User: My target is a DUF4440 domain-containing protein from a Verrucomicrobiota bacterium, possibly just one domain of it, and my binder is a nanobody.

Target sequence: MPSVAAIAIVLRAKYNRAMLKAISFLLALTAAAFAQDSAKDAAQVWNLEKAYWEYVKTNDLEKYRALWYEDFLGWPYVSSAPIRKDHITDWITANTSKGVKLQSYSIEQLAIRVTGYIAINDYRIKADWATSKTAEVRTDALRITHTWIRTHGTWQILGGMSAPVNADGK

Starting nanobody: QVKLEESGGGLVQAGGSLRLSCAASGSTYSIIYIGWFRQAPGKEREFVADIAGIVDWTYYADSVKGRFTIYRDNYKNTVYLQMNSLKPEDTAVYYCNANAFFSDGPYWGQGTQVTVSS

Predicted complex (target, then binder):
């Protein structure tokens, strides 16, 4: 007849194997869910970058400001010092006040990394500015990095920096 | 606060040249763009040219491109407008203008008269 000790060992071994399989399955499900959420978050951030430049093009400063986190700190190339949210539109009004408007733009997506509620993306932009659709164009070429934060299902710009690029995009 | 003072206006014959100067003082580190507008009698003020505060990116109105050149001397905090091949329609008061971060609006100089005779 098997001992109580032998029965207890067999039950412990059986129990541990079933629990390890359930834990492994649950870990695989959560890993797959995180991978799917990261891909969706990356796509949302890239869509918001396009929205950003559309708001600049249409001069929709209210929607533009809504992209920016209240506690934003960043350093755009046009500024000699870092700025907060209360000055994020200064570079736009510096153009529109002289009748210069964004005519077209092209985004070159270079990199994105999503880590939980933080996303960092890097891109090049060529932005064509002019006083009219038929006027000669000023093309601004920049490298941009943004840090985005997700709060309550909404991504907003937490920080970033821009720098000019030369004619060959370096 | 940024303070702008223009100089170099005057009377010149058509086809002639003139150079305007705009001396900037105060918080010049905050300048995004600095340049020139002009206003002829009975007309609205119009953009002429500007230059970025940090990089040498320039922009010109179509009516002056190829004839006017804007440049700056960062040591003197001064922006120059070289006006060549002047025409009677260039007759106006020329105002230095700067847009800056951390300000409630653009800064303007007092203006300098440019008169181009036929």

Where is the site?

Model: It spans the target's P76 to I83 loop, a helical stretch from D90 to K98, loop residues around E136, and strand residues including R138 and P164. Numbering is sequential along each chain, with no antibody scheme. Every structure and binding effect here is computed, not measured.

User: Any binding benefit from Y33P in the nanobody?

Model: None. Y33P is a predicted liability. In CDR1, Y33 rests against the target's helical A94 and N95, whereas the proline candidate has no reliable placement. Losing the ring's broad surface probably matters.

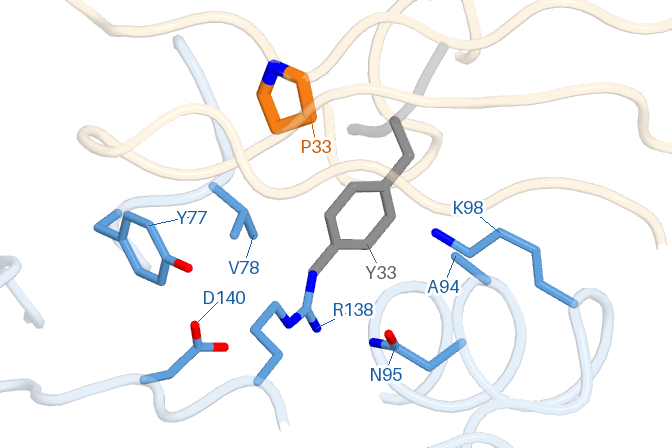
Y33P near target A94, N95 and K98, with the old side chain gray, the new one orange and target residues blue. Throughout, dashed lines are the polar contacts of just the one model drawn; a bond that most other predictions lack is treated as absent in the text.

User: Is binding gained or reduced with T28I?

Model: Reduced, by prediction. This CDR1 threonine has no lasting contact with the target, yet isoleucine leaves the binding position uncertain. The contacts don't explain why.

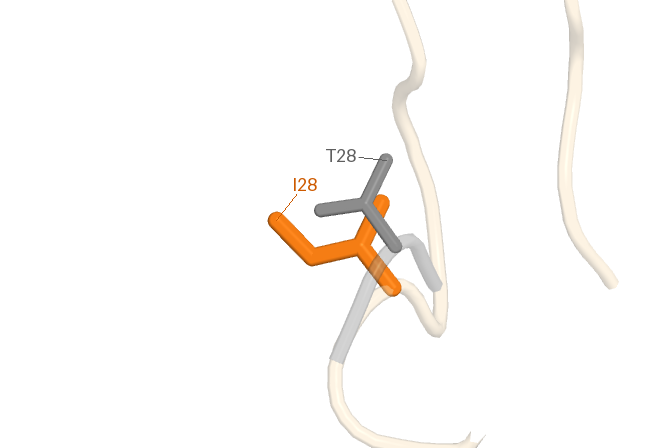
T28I, with no target residue near enough to draw.

User: Does Y33T make the nanobody bind better?

Model: No, modelled binding is worse. Tyrosine's contacts with target A94 and N95 give way to an unsettled complex. Threonine keeps a hydroxyl but, like proline, probably lacks the reach and flat surface to cover the helix.

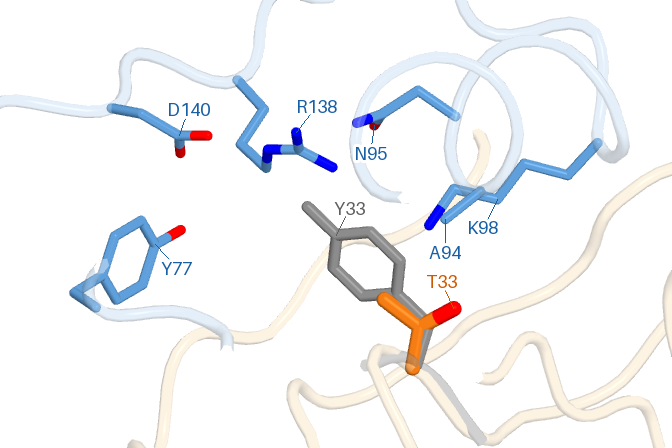
Y33T near target A94, N95 and K98.

User: Any benefit from Y59R?

Model: None, it's expected to hurt. Y59 in CDR2 touches target V100, T131 and R138 and hydrogen-bonds to the backbone of T131 and E136. With arginine, no convincing arrangement emerges. It may fit this spot poorly, and it brings positive charge toward R138.

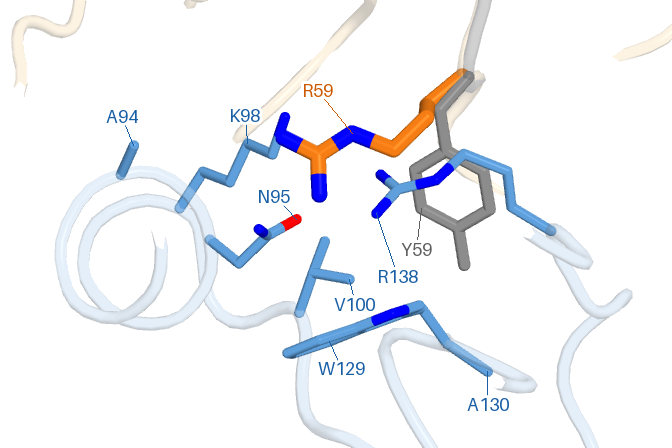
Y59R laid onto the earlier design's pose, near target V100, W129 and R138.

User: Is binding gained or reduced with I54T?

Model: Reduced, in the prediction. I54 in CDR2 lies along the target's loop at V78, S79 and S80, while the threonine candidate can't be placed with confidence. A smaller, more polar side chain plausibly covers V78 less well.

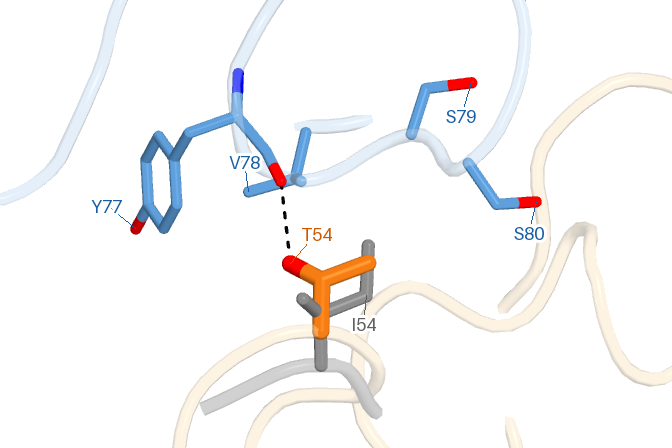
I54T beside target Y77, V78, S79 and S80.

User: Does F102I improve binding?

Model: No, predicted binding falls. F102 in CDR3 sits against target I83 and H87, with backbone hydrogen bonds to H87 and D90. Isoleucine leaves the docking in doubt, suggesting that hydrophobicity alone can't replace the flat ring.

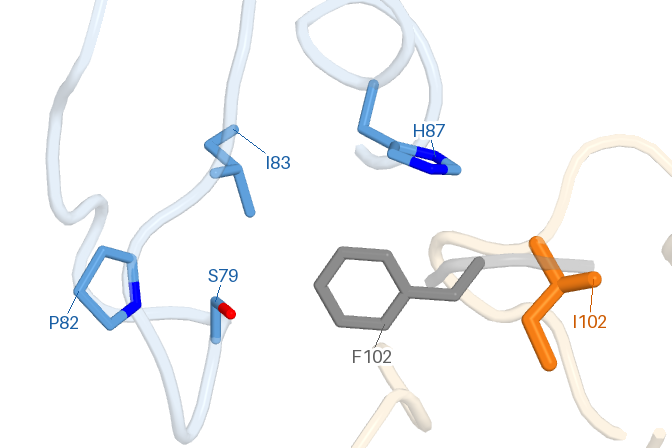
F102I near target P82, I83 and H87.

User: Any benefit from G53A?

Model: Yes, a predicted benefit, and G53A becomes the current lead. Neither residue at this CDR2 position steadily touches the target, but the nanobody's V55 now meets target P164. Alanine is less flexible than glycine and may steady the loop.

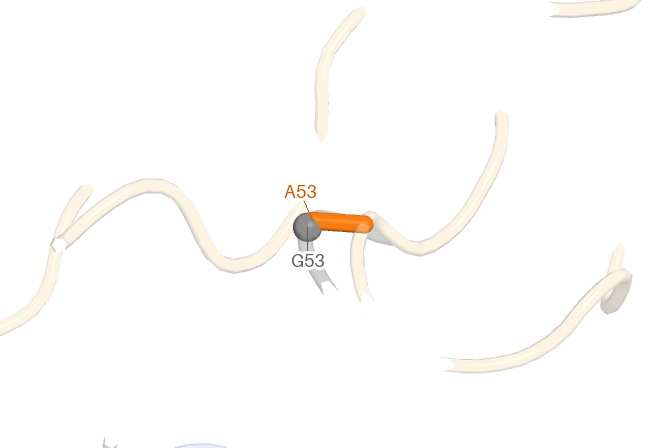
G53A, with no target residue in drawing range.

User: Is binding gained or reduced with I54W?

Model: Sharply reduced, as modelled. In the current lead, I54 leans on target V78, but tryptophan yields no trustworthy complex. Taken with threonine, this suggests the spot suits a medium-sized hydrophobic side chain.

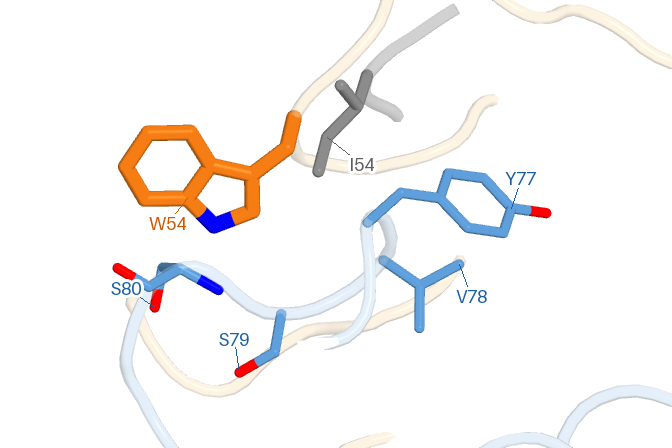
I54W beside target Y77, V78, S79 and S80.

User: Does Y29N strengthen binding?

Model: Yes, predicted binding goes up, and Y29N joins G53A in the current lead. This CDR1 position keeps its backbone hydrogen bond to target S80 while giving up tyrosine's packing there. The ring seems dispensable, though the contacts don't account for the gain.

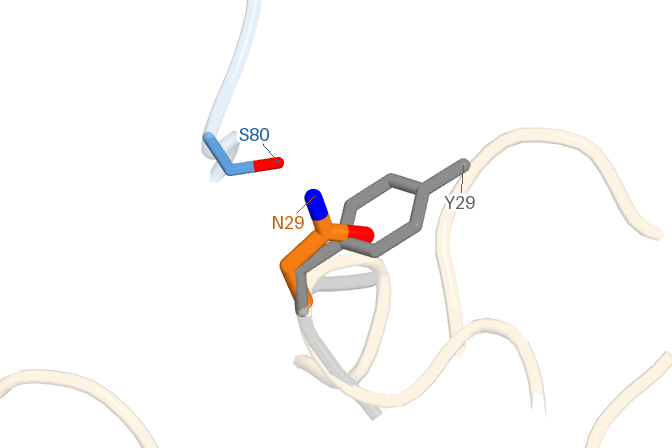
Y29N beside target S80.

User: Any benefit from A52N?

Model: Yes, a large predicted one, so the current lead is now Y29N/A52N/G53A. Alanine at this CDR2 position makes no steady contact, whereas asparagine hydrogen-bonds to target Y77. The nanobody's I54 also reaches Y77, its F101 meets P76 and its F47 moves from K98 to T131. Its I32 leaves A94, and its D50 loses packing against K98. The amide probably anchors CDR2 to the target's loop, outweighing those losses.

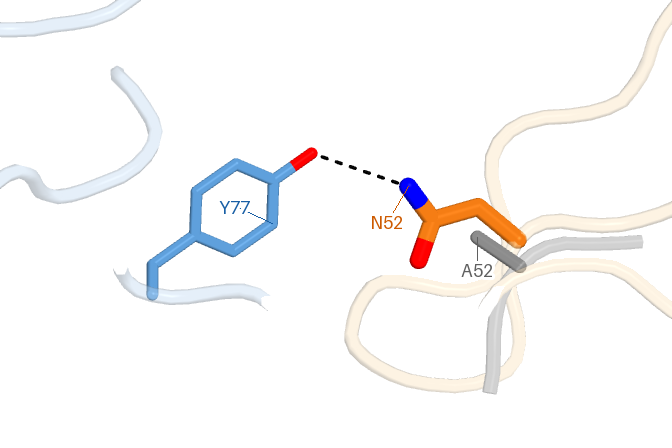
A52N beside target Y77.

User: Is binding gained or reduced with N99L?

Model: Greatly reduced, by prediction. N99 in CDR3 touches target A94 and hydrogen-bonds to S97. Leucine touches A94 and K98 but cannot make that bond. The nanobody's Y33 also loses A94 and N95, bonding to target D140 instead, while its D50 gains a salt bridge with R138. These new links apparently don't repay the loosened hold on the helix.

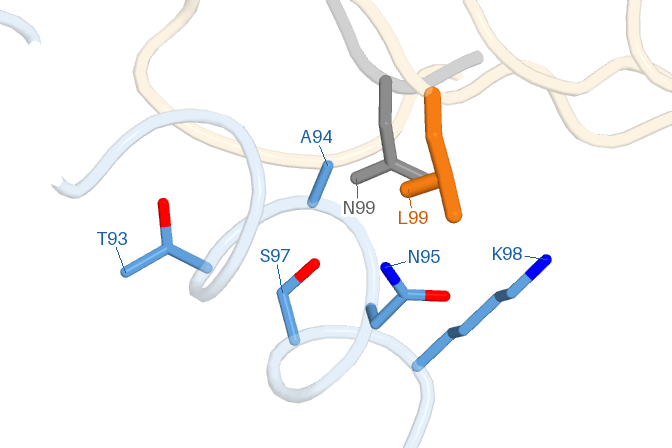
N99L near target A94, N95, S97 and K98.

User: Does I32T make it bind better?

Model: No, it's predicted to bind much worse. Threonine at this CDR1 position still touches target V78, as isoleucine does, but the nanobody shifts. Its Y33 lets go of A94 and N95, and its D50 pairs with target R138. Isoleucine's larger nonpolar surface may be what keeps the nanobody seated.

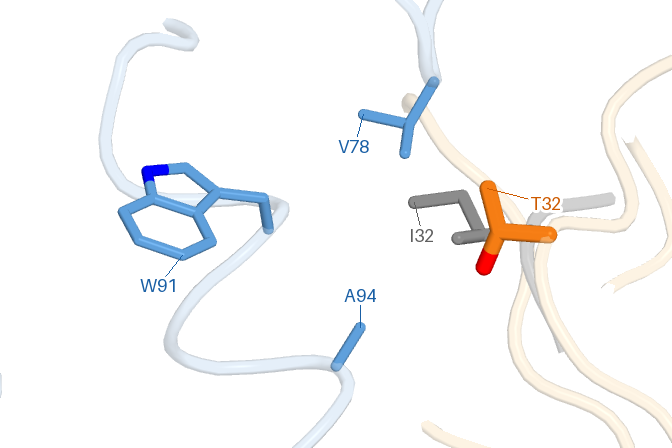
I32T near target V78, W91 and A94.

User: Any benefit from Y59H?

Model: None. It's a major computed liability. Histidine keeps the contact with target R138 and the hydrogen bond to E136's backbone, but loses both the packing and the bond at T131. The shorter ring likely can't span the loop. Together with arginine, this points to tyrosine's particular shape and hydroxyl.

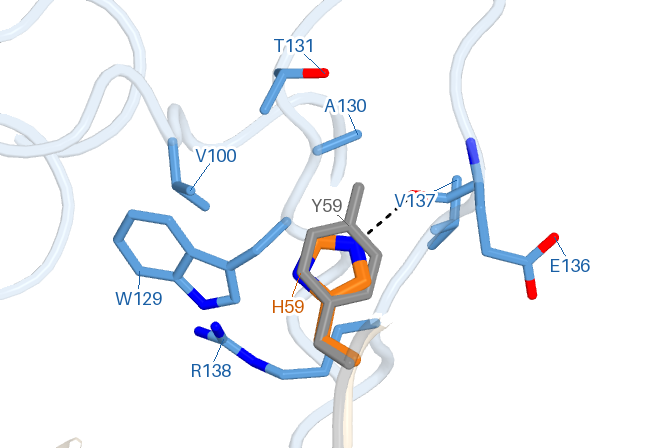
Y59H near target T131, E136 and R138.

User: Is binding gained or reduced with N99D?

Model: Strongly reduced, in the model. Aspartate stays against target A94 and gains packing and a salt bridge with K98, but the S97 hydrogen bond disappears. The nanobody's Y33 loses K98, its F101 loses H87, and its Y59 trades packing on T131 for E136. Both replacements at 99 forfeit the S97 bond, so the neutral amide appears more valuable than an added charge pair.

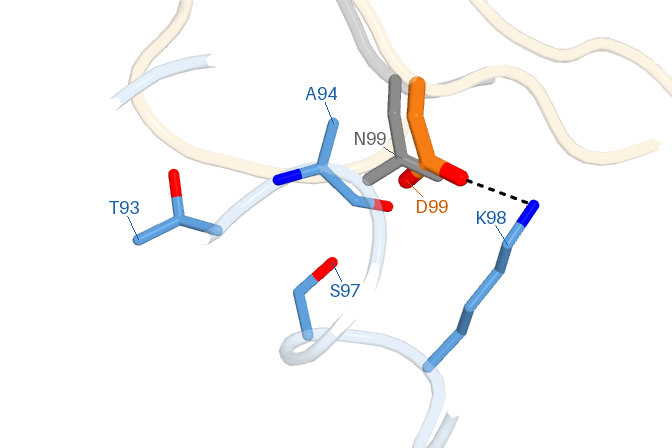
N99D near target A94, S97 and K98.

User: Does T58W help binding?

Model: No, expected binding is far worse. T58 in CDR2 only grazes target R138, and with tryptophan the nanobody finds no dependable position. The bulk might disturb its own neighbours W57 and Y59, but the contacts don't establish a cause.

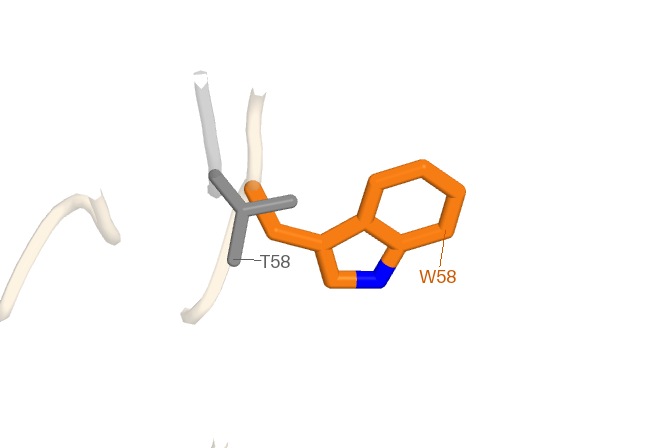
T58W, with no target residue close enough to show.

User: Any benefit from F102E?

Model: None, and the predicted cost is large. Glutamate retains target H87 and the backbone hydrogen bond to D90 but loses I83. The nanobody's I32 and F47 regain A94 and K98, respectively, while its Y33 loses the bond to N95, its Y59 loses packing on T131 and its F101 leaves P76. A charged group is a poor partner for I83, and as with isoleucine, the missing ring probably matters.

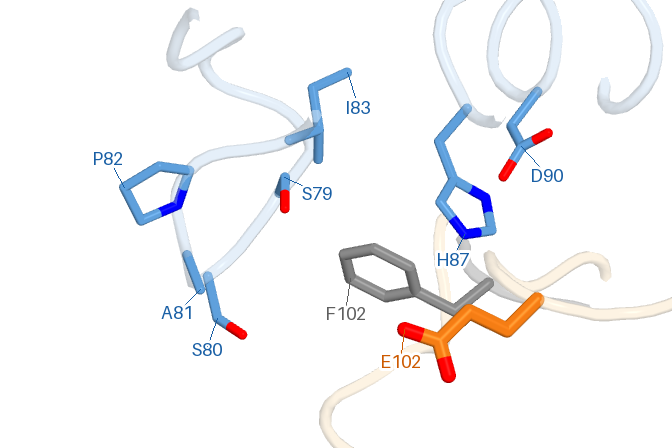
F102E near target I83, H87 and D90.

User: Is binding gained or reduced with I32H?

Model: Heavily reduced, by prediction. Isoleucine nestles against target V78, while histidine leaves the complex poorly defined. Both histidine and threonine are more polar and differently shaped, which suggests V78 needs a well-fitting aliphatic partner.

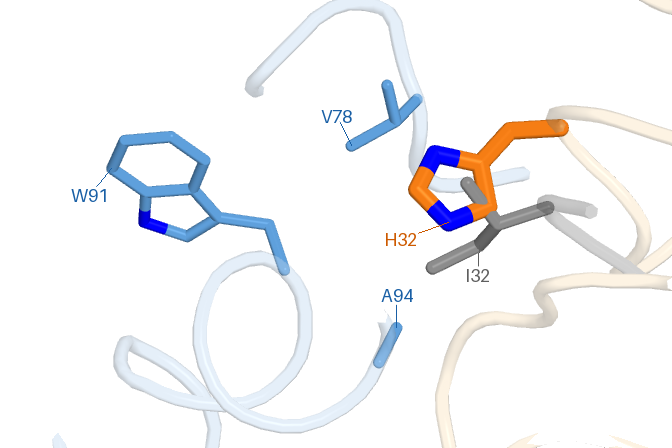
I32H near target V78, W91 and A94.

User: Which design comes out best overall?

Model: Y29N/A52N/G53A, with a confidently modelled interface and far better predicted binding than the start.

Final nanobody: QVKLEESGGGLVQAGGSLRLSCAASGSTNSIIYIGWFRQAPGKEREFVADINAIVDWTYYADSVKGRFTIYRDNYKNTVYLQMNSLKPEDTAVYYCNANAFFSDGPYWGQGTQVTVSS

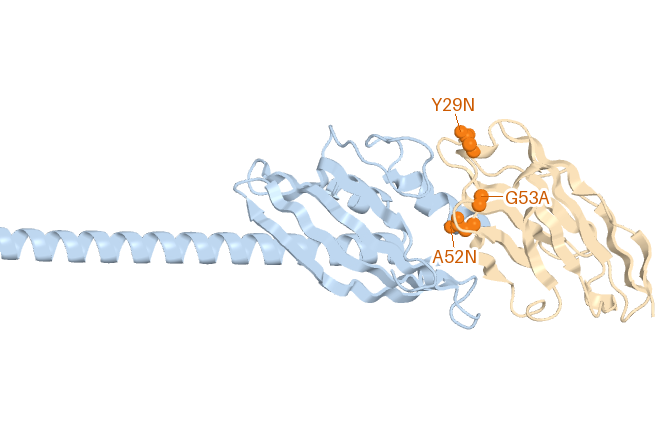
The whole final complex, with the target pale blue, the nanobody pale orange and side chains that differ from the start as orange spheres.

User: So what does this target want from a binder?

Model: Along the target's Y77 to H87 stretch, the predictions favor medium-sized aliphatic side chains at nanobody positions 32 and 54 against V78, asparagine at 52 bonding to Y77, and phenylalanine at 102 against I83 and H87. At the helix, they favor tyrosine at 33 over A94 and N95, and asparagine at 99 bonding to S97. Tyrosine at 59 spans the backbone of target T131 and E136. Alanine is preferred to glycine at 53, and asparagine to tyrosine at 29.

The nanobody's F101 also makes broad contact, its W57 covers target D140 and P164, and its D50 and K65 form salt bridges with target K98 and E136, though no replacement tests these.

The predictions argue against removing the rings at 33 and 102, swapping out tyrosine at 59, polar side chains at 32 and 54, tryptophan at 54 or 58, isoleucine at 28, and giving up the S97 hydrogen bond for extra packing or a salt bridge.